The surface of bacterial adenine phosphoribosyltransferase covered by this binder is built from several loops and the adjoining parts of helices and strands. It mixes prolines and other nonpolar side chains with acidic and basic ones. The binder is a 71-residue miniprotein that meets it with two helices and the loop between them.

Target sequence: MDPRVDLIRSRIRDVADFPKPGILFRDITPLLSDGVAFRTAIDLLAEQARPLAPEVIVGIESRGFLFGAPLATALGIGFVPVRKPGKLPHATTREEYDLEYGTDAVEMHSDALSHGTRVLVVDDVIATGGTARATCKLVKRLGGEIVGAAFLIELTFLDGGAKLAPIPTIALVRY

Starting binder sequence: GRLARLKRKEFRLRKLVVSLLMRIIEIATWGGDDLDDEEKEEKFDYYYAMWTKAKAEYDKVKAQVEELENQ

Predicted structure:
């Protein structure tokens, strides 16, 4: 049991019936607003990511930006955003993917990566793994090498990590 | 058998429920930034109705799995 993980877990607030009855919302804003806990989360991600030797963080909008950008700073490397279609200025490359209820897509700048760039993909939560897998495909199409994926939260009962195998997956809090 | 088939259905429904939940939360918090209030409510209601239906079916199947596992 890692007391740093316990601190981080304690700042994720369960809010019942938000935004509607029957929903349990896991609110990360107490973590974000607590400078010690937030720093602890970034430092733990950096500690676990450093052996993977990433050269660029690719963060998935919008909550992945909250962890990806500070992590990039902590590691002394660059940050590249992945966003929904139409949100990035300049030429983009798009990856479409299926969801359990429909389809979605993500984009990144076509010139964001050099061939062989070592990429760590970052989001706040991995659930089914669909968005993260699509992002990995997008990075590979642009010539990047996926060295790992990192998340604040993993919902382990959905086997999202299996969708990313054999890519190493980092997660600080597991439910 | 019947238990294995129900467990696969339970897992599919669990993924559906959580995926819809993630979309609802996105609209309610961050992903609705470029929508006006009417668009936001309309999209939210659409996914909430889908979530409610999926959740009810998931709960039923989960109860069936639990019943069989306790036999």
């Amino acid at each position: 049991m890692d007391p740093r993980v316990d601190l981080i877990r304690s700042r994720i607030r369960d809010v019942a019936d938000f935004p509607k009855p029957g929903i349990l919302f896991r609110d990360i804003t107490p973590l974000l607003s607590d400078g010690v806990a937030f720093r602890t989360a970034i430092d733990l991600l950096a500690e676990q990511a450093r052996p993977l030797a990433p050269e660029v963080i690719v963060g998935i909008e919008s909550r992945g930006f909250l962890f990806g950008a500070p992590l990039a700073t902590a590691l002394g490397i660059g940050f590249v955003p992945v966003r929904k279609p139409g949100k990035l200025p300049h030429a983009t490359t798009r990856e479409e993917y299926d969801l359990e209820y429909g389809t979605d897509a993500v984009e990144m700048h076509s010139d964001a990566l050099s061939h062989g760039t070592r990429v760590l993909v970052v989001d706040d939560v991995i659930a089914t793994g669909g968005t993260a897998r699509a992002t990995c495909k997008l990075v590979k199409r642009l010539g990047g090498e996926i060295v790992g994926a990192a998340f604040l939260i993993e919902l382990t009962f959905l086997d999202g990590g299996a969708k990313l195998a054999p890519i190493p997956t980092i997660a600080l809090v597991r439910y | 058998g019947r238990l294995a088939r129900l467990k696969r259905k339970e897992f599919r429904l669990r993924k559906l429920v959580v995926s819809l939940l993630m979309r609802i939360i996105e609209i309610a918090t961050w992903g609705g930034d470029d929508l006006d209030d009417e668009e936001k409510e309309e999209k939210f209601d659409y996914y909430y109705a889908m979530w409610t239906k999926a959740k009810a079916e998931y709960d039923k199947v989960k109860a069936q799995v639990e019943e069989l596992e306790n036999q």

All structures and binding effects described here are computed, not measured. Each variant is compared with the parent sequence, meaning the best design up to that point.

With L20->E installed, the design is predicted to be an inferior binder. In the parent sequence, L20 on helix 1 rests against target Y101. The variant cannot be placed reliably on the target, so its contacts are unknown. A likely explanation is that glutamate replaces a nonpolar partner for the aromatic ring with a charge that is costly to shield from water. Leucine stays.

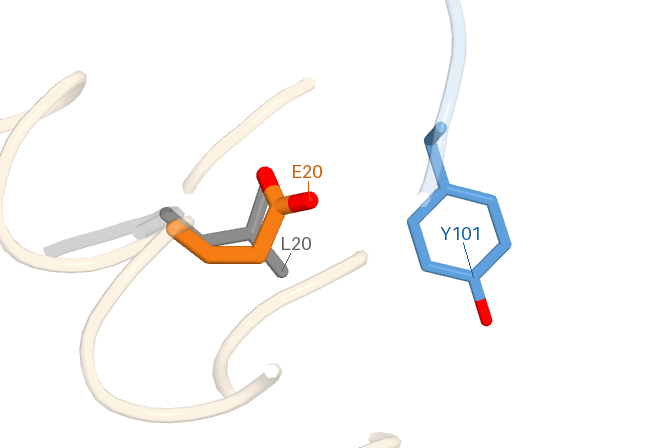
L20->E beside target Y101, with the old side chain in gray, the new one in orange and the target in blue. In every panel, a dashed line is a polar contact in that particular model; some don't hold up in repeat predictions, and the text doesn't count them.

The variant combining K15->A and L16->R behaves in the model as a binder equivalent to the parent sequence. On helix 1, K15 touches target E100, T128 and L158, whereas alanine reaches only the first. R16 gives up leucine's contact with target Y101 but stays against target E100 and hydrogen-bonds to its backbone. A salt bridge from binder E26 to target K84 also disappears. Gains and losses may offset one another, and neither swap is kept.

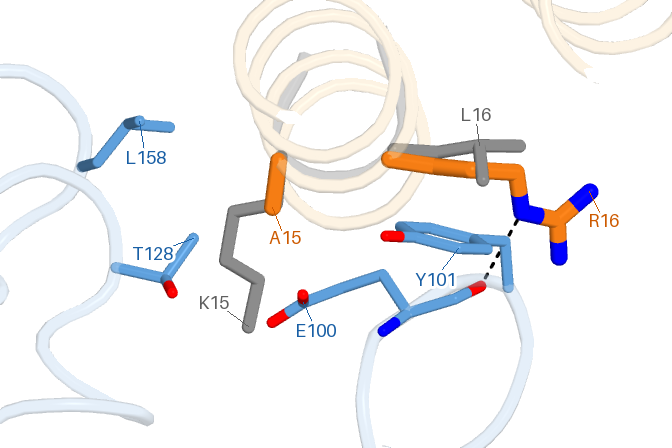
K15->A and L16->R with target E100, Y101, T128 and L158.

As for V18->L with I25->L, this variant is predicted to bind more loosely. Both positions are on helix 1, where V18 meets target L158 and I25 meets target F25. No dependable model of the new complex emerges. Leucine preserves the nonpolar character but branches farther from the backbone, so shape may be the difficulty, at either site or both. The parent sequence stands.

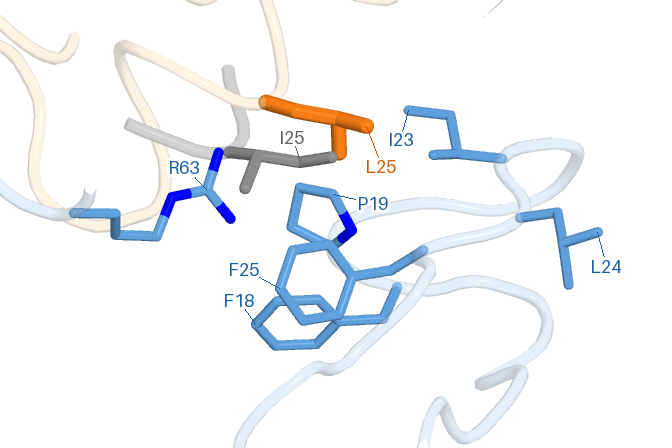
I25->L among target F18, P19, I23, L24, F25 and R63.

Against the target, the form carrying L16->H and Y47->M is expected to perform worse than the parent sequence. L16 on helix 1 and Y47 on helix 2 both touch target Y101, and L16 also touches target E100. The variant's binding geometry is uncertain. Changing two neighbours of one ring plausibly disturbs its seating, although their effects cannot be separated. Both swaps are dropped.

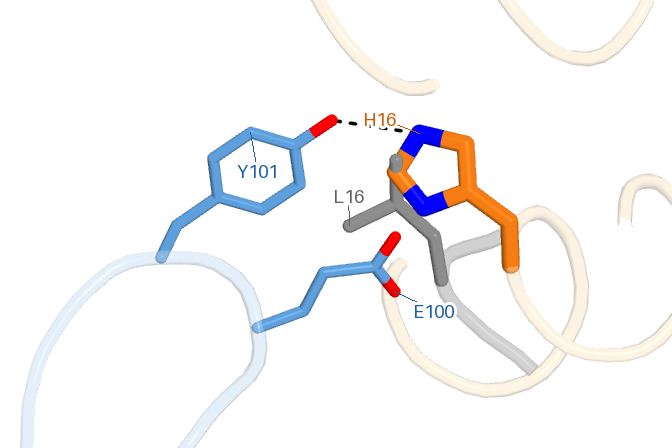
L16->H next to target E100 and Y101.

What W51->Y does is leave predicted binding about as it was. The tryptophan on helix 2 lies against target G22 and I23. Tyrosine retains the isoleucine contact and hydrogen-bonds to the glycine backbone, which may compensate for its smaller ring. With no clear advantage to the swap, W51 remains.

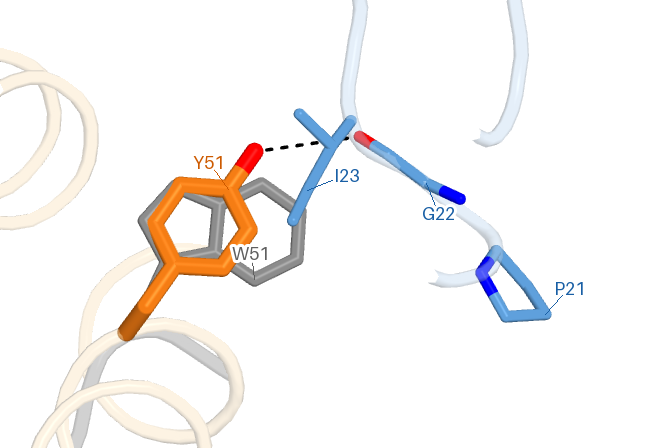
W51->Y alongside target P21, G22 and I23.

The sequence containing R14->M and I25->T is predicted to bind the target more tightly. Like arginine before it, M14 lies against target F157 and L158, and T25 keeps isoleucine's contact with target F25. New contacts appear elsewhere, between binder M22 and target A127 and between binder T29 and target F18. Uncharged methionine may suit its nonpolar neighbours better, and the smaller threonine may let the binder settle closer, but neither swap can be credited alone. Both enter the parent sequence.

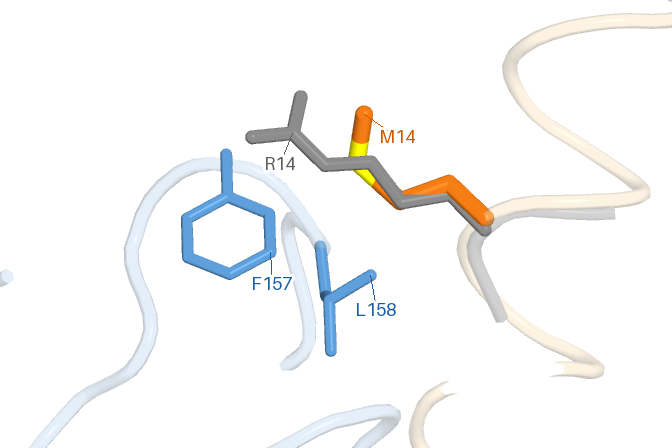
R14->M facing target F157 and L158.

With F11->I and I24->M installed on helix 1, the design is expected to prove an inferior binder. F11 touches target L158, while the shorter isoleucine finds no lasting partner. Position 24 shifts its contact from target P19 to target I23. Binder D45 gains a salt bridge to target K20, but binder M22 and T29 lose their newly acquired contacts. The lost packing seems to outweigh the added ion pair, whichever swap is responsible, and neither is retained.

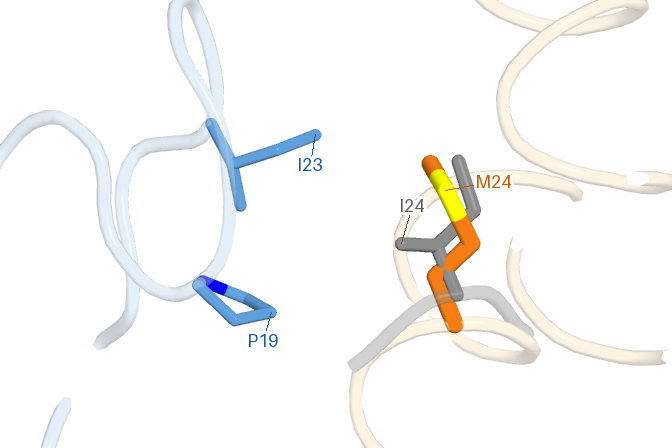
I24->M near target P19 and I23.

Variant Y48->E behaves in the model as a compromised binder. From helix 2, Y48 leans on target K20 and I23 and hydrogen-bonds to the backbone of target P21. Glutamate keeps only the lysine contact, and binder W51 loses touch with target G22. Placing an acid near a lysine evidently does not replace a ring that supplies both a broad surface and a well-placed hydroxyl. Y48 stays.

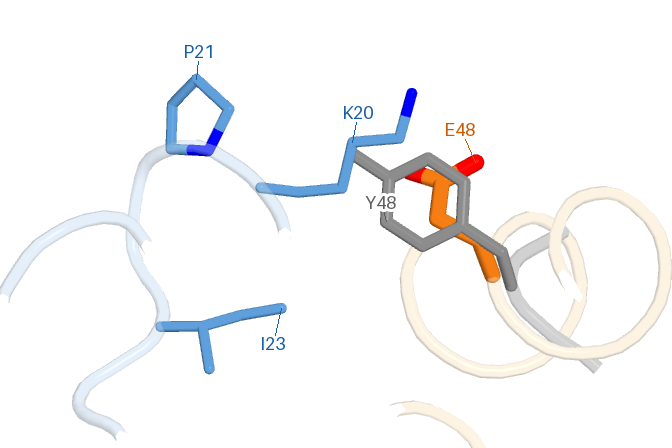
Y48->E with target K20, P21 and I23.

In the case of K15->H, the binder is predicted to hold the target more loosely. Lysine lies along target E100 and T128. Histidine keeps both contacts, adds target L158, and hydrogen-bonds to target E100 and the backbone of target L158. However, binder S19 loses its close packing with target E100, and binder M22 parts from target A127. The ring may make its own contacts at the expense of others along helix 1, and the swap is discarded.

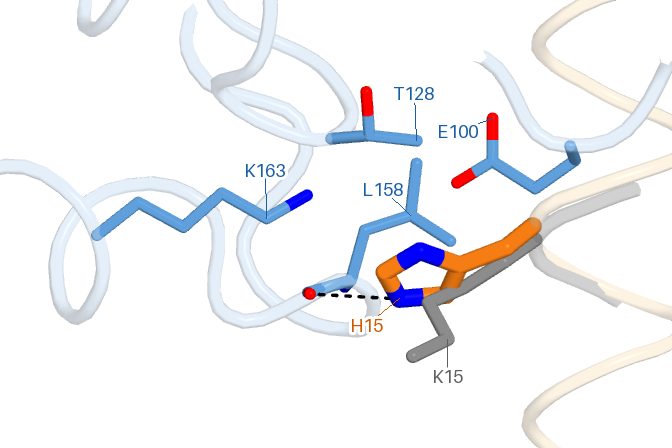
K15->H among target E100, T128, L158 and K163.

Against the target, the S19->Y form is computed to perform far worse than the parent sequence. S19, on helix 1, fits against target E100 and Y101 and hydrogen-bonds to the glutamate. The variant yields no trustworthy bound structure. Tyrosine also has a hydroxyl, but carries it at the end of a large ring, so it probably both misses the hydrogen bond and crowds the site. Serine is retained.

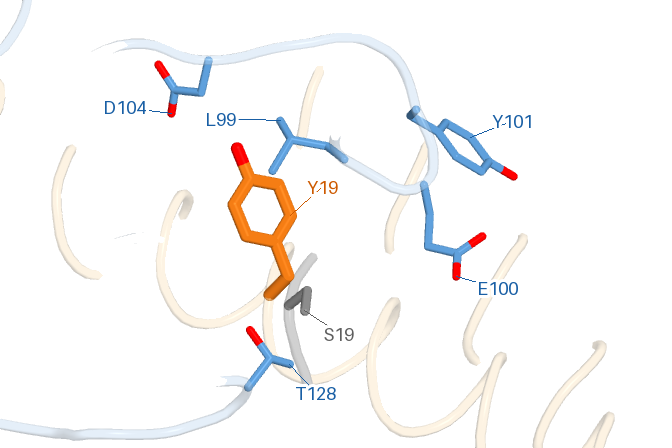
S19->Y with target L99, E100, Y101, D104 and T128.

The effect of F44->I is a large boost in predicted binding. Both side chains reach from helix 2 to target P19 and K20, so the difference shows up around them. Binder A28 now touches target F18, binder Y48 rests on target P21, and binder D45 forms a salt bridge with target K20. A reasonable inference is that the smaller isoleucine lets this target loop fit more closely against both helices. I44 joins the parent sequence.

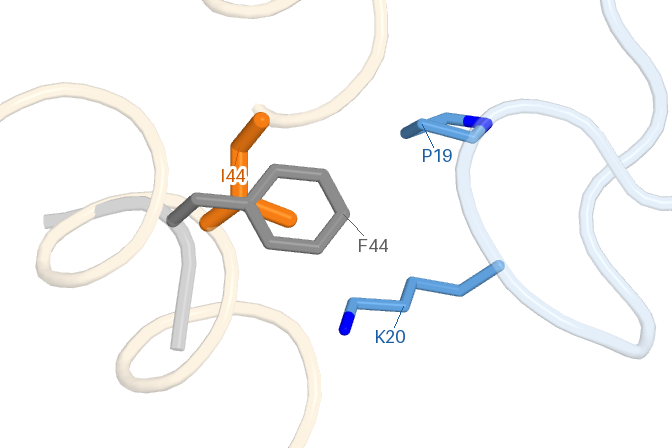
F44->I beside target P19 and K20.

The sequence containing M14->L is predicted to bind with essentially unchanged tightness. Leucine touches target F157 and L158, just as methionine does. This patch appears to accept a medium-sized nonpolar side chain whether it is branched or straight. The parent sequence keeps M14.

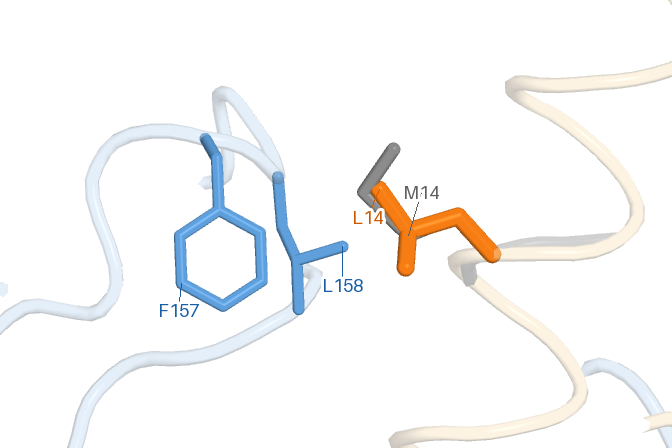
M14->L facing target F157 and L158.

With E26->D installed, the design is expected to be an equivalent binder. E26, near the end of helix 1, only grazes target K84 in the current parent sequence. The shorter aspartate forms a salt bridge with target R63 instead. That it brings no clear gain may reflect the cost of drawing two charged groups away from water. The swap is not adopted.

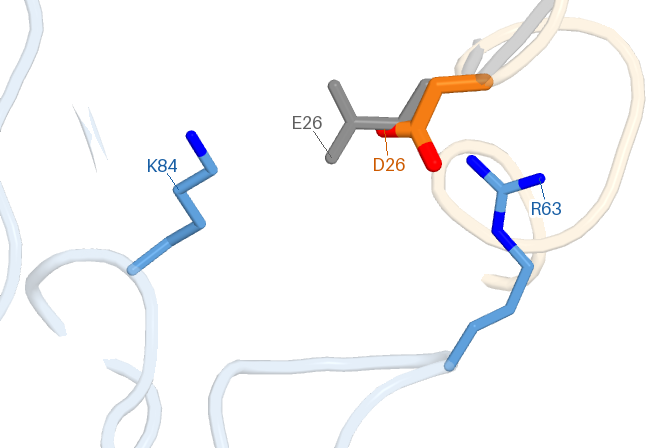
E26->D with target R63 and K84.

Variant L21->A behaves in the model as an improved binder. Leucine and alanine at this helix 1 position both touch target I23, and the contacts do not explain the gain. Alanine favors helix formation and takes up less room, either of which could contribute. A21 is carried into the parent sequence.

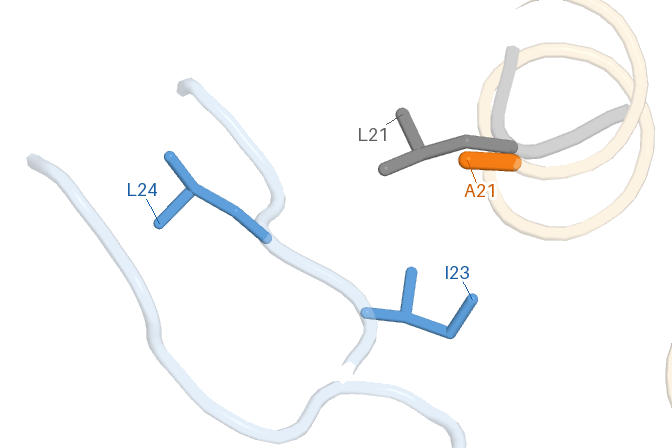
L21->A next to target I23 and L24.

As for M14->L together with L16->R, this variant is predicted to bind much like the parent sequence. L14 again preserves the contacts with target F157 and L158. R16 again trades contact with target Y101 for a hydrogen bond to the backbone of target E100, which it continues to touch. The exchange looks roughly even in both pairings, though R16 is not examined alone. Neither swap is taken up.

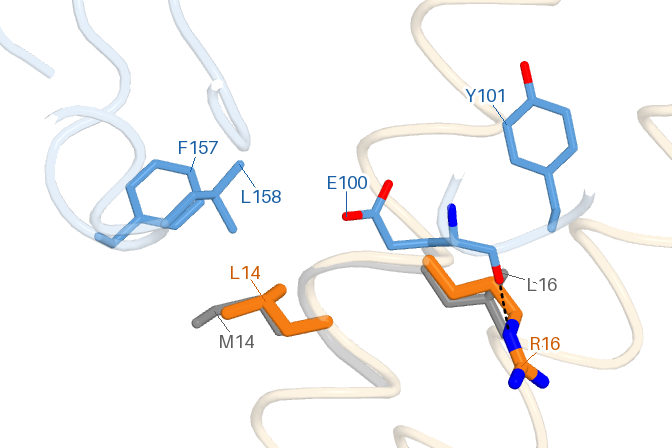
L16->R and M14->L with target E100, Y101, F157 and L158.

Against the target, the K15->Y form is expected to perform worse than the parent sequence. Tyrosine keeps lysine's contacts with target E100 and T128, adds target L158 and hydrogen-bonds to target K163, while binder V18 gains target F157. Yet binder S19 loses both its hydrogen bond and its packing with target E100, and binder Y48 no longer rests on target P21. As with histidine, a ring here seems to unsettle S19 at a cost that the new contacts do not repay. K15 stays.

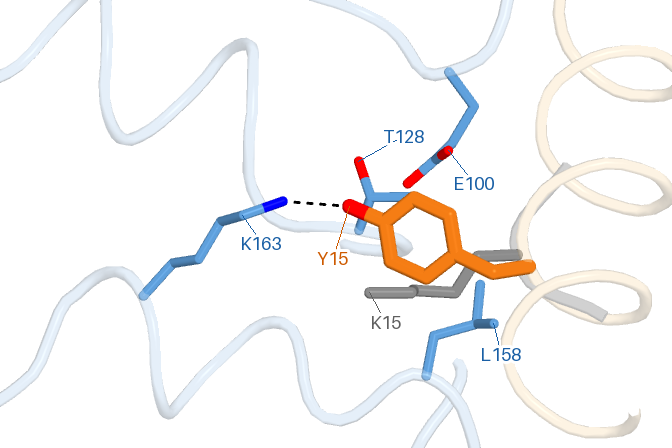
K15->Y among target E100, T128, L158 and K163.

What T25->Y does is reduce predicted binding. Threonine touches target F25, and tyrosine reaches target F18 as well. Meanwhile, binder M22 loses target V125 and binder T29 loses target F25. Although an aromatic residue is chemically suited to two phenylalanines, its bulk may hold neighbouring binder residues away from the surface. T25 remains.

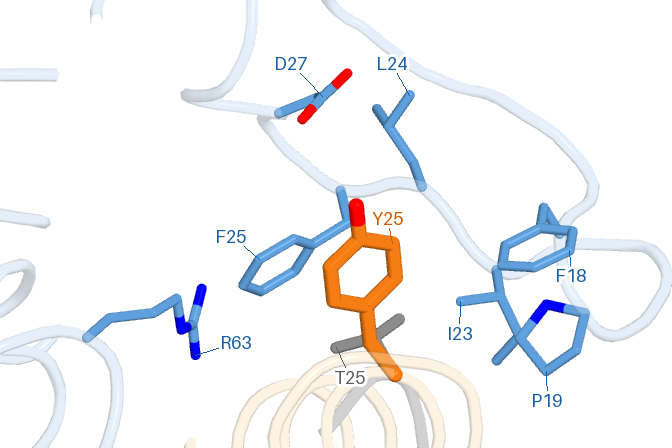
T25->Y with target F18, P19, I23, L24, F25, D27 and R63.

The sequence containing D34->G is predicted to bind about as tightly as before. D34, in the loop between the binder's helices, forms a salt bridge with target K87, whereas glycine makes no persistent contact. This ion pair apparently contributes little, or glycine's flexibility makes up for its loss. The parent sequence is unchanged.

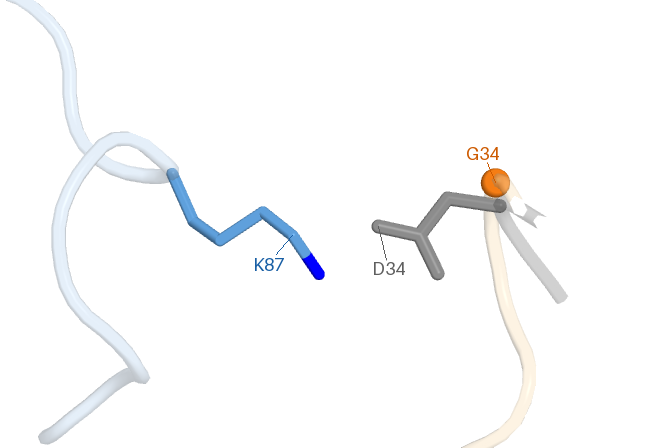
D34->G near target K87.

The best design overall carries R14->M, L21->A, I25->T and F44->I. It is predicted to bind far better than the starting design, and its interface is modelled with confidence.

Final binder sequence: GRLARLKRKEFRLMKLVVSLAMRITEIATWGGDDLDDEEKEEKIDYYYAMWTKAKAEYDKVKAQVEELENQ

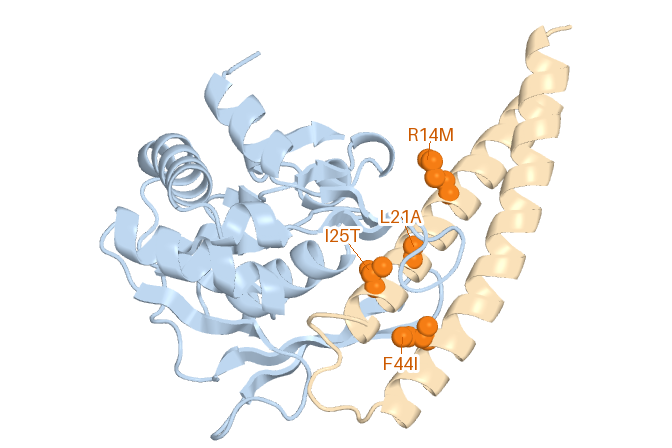
The whole final complex, with the target in pale blue, the binder in pale orange and the side chains that differ from the start as orange spheres.

The predictions favor a largely nonpolar face on helix 1, with small residues at selected points. Binder F11, V18 and either methionine or leucine at position 14 cover the patch formed by target F157 and L158. Binder L16, L20 and R23, joined by Y47 from helix 2, surround target Y101. Among them, the small S19 hydrogen-bonds to target E100, with flexible K15 alongside. Farther along, binder M22 meets target V125 and A127, and in the binder's loop W30 lies against target L32, R63 and L66.

For the target stretch from F18 to F25, the predictions favor compact side chains backed by two aromatic ones. Binder A21, I24, T25, A28, T29 and I44 supply the close packing. Y48 adds a ring and a hydrogen bond to the target backbone, and position 51 accepts tryptophan or tyrosine. Salt bridges from binder positions 26 and 34 appear to matter little.

The predictions disfavor glutamate at binder positions 20 and 48 and rings at positions 15, 25 and especially 19. They also disfavor the paired swaps tried at 18 and 25, at 16 and 47, and at 11 and 24, without singling out either member. On this surface, they tend to favor a side chain that lets its neighbours stay seated over one that gains contacts of its own while displacing theirs.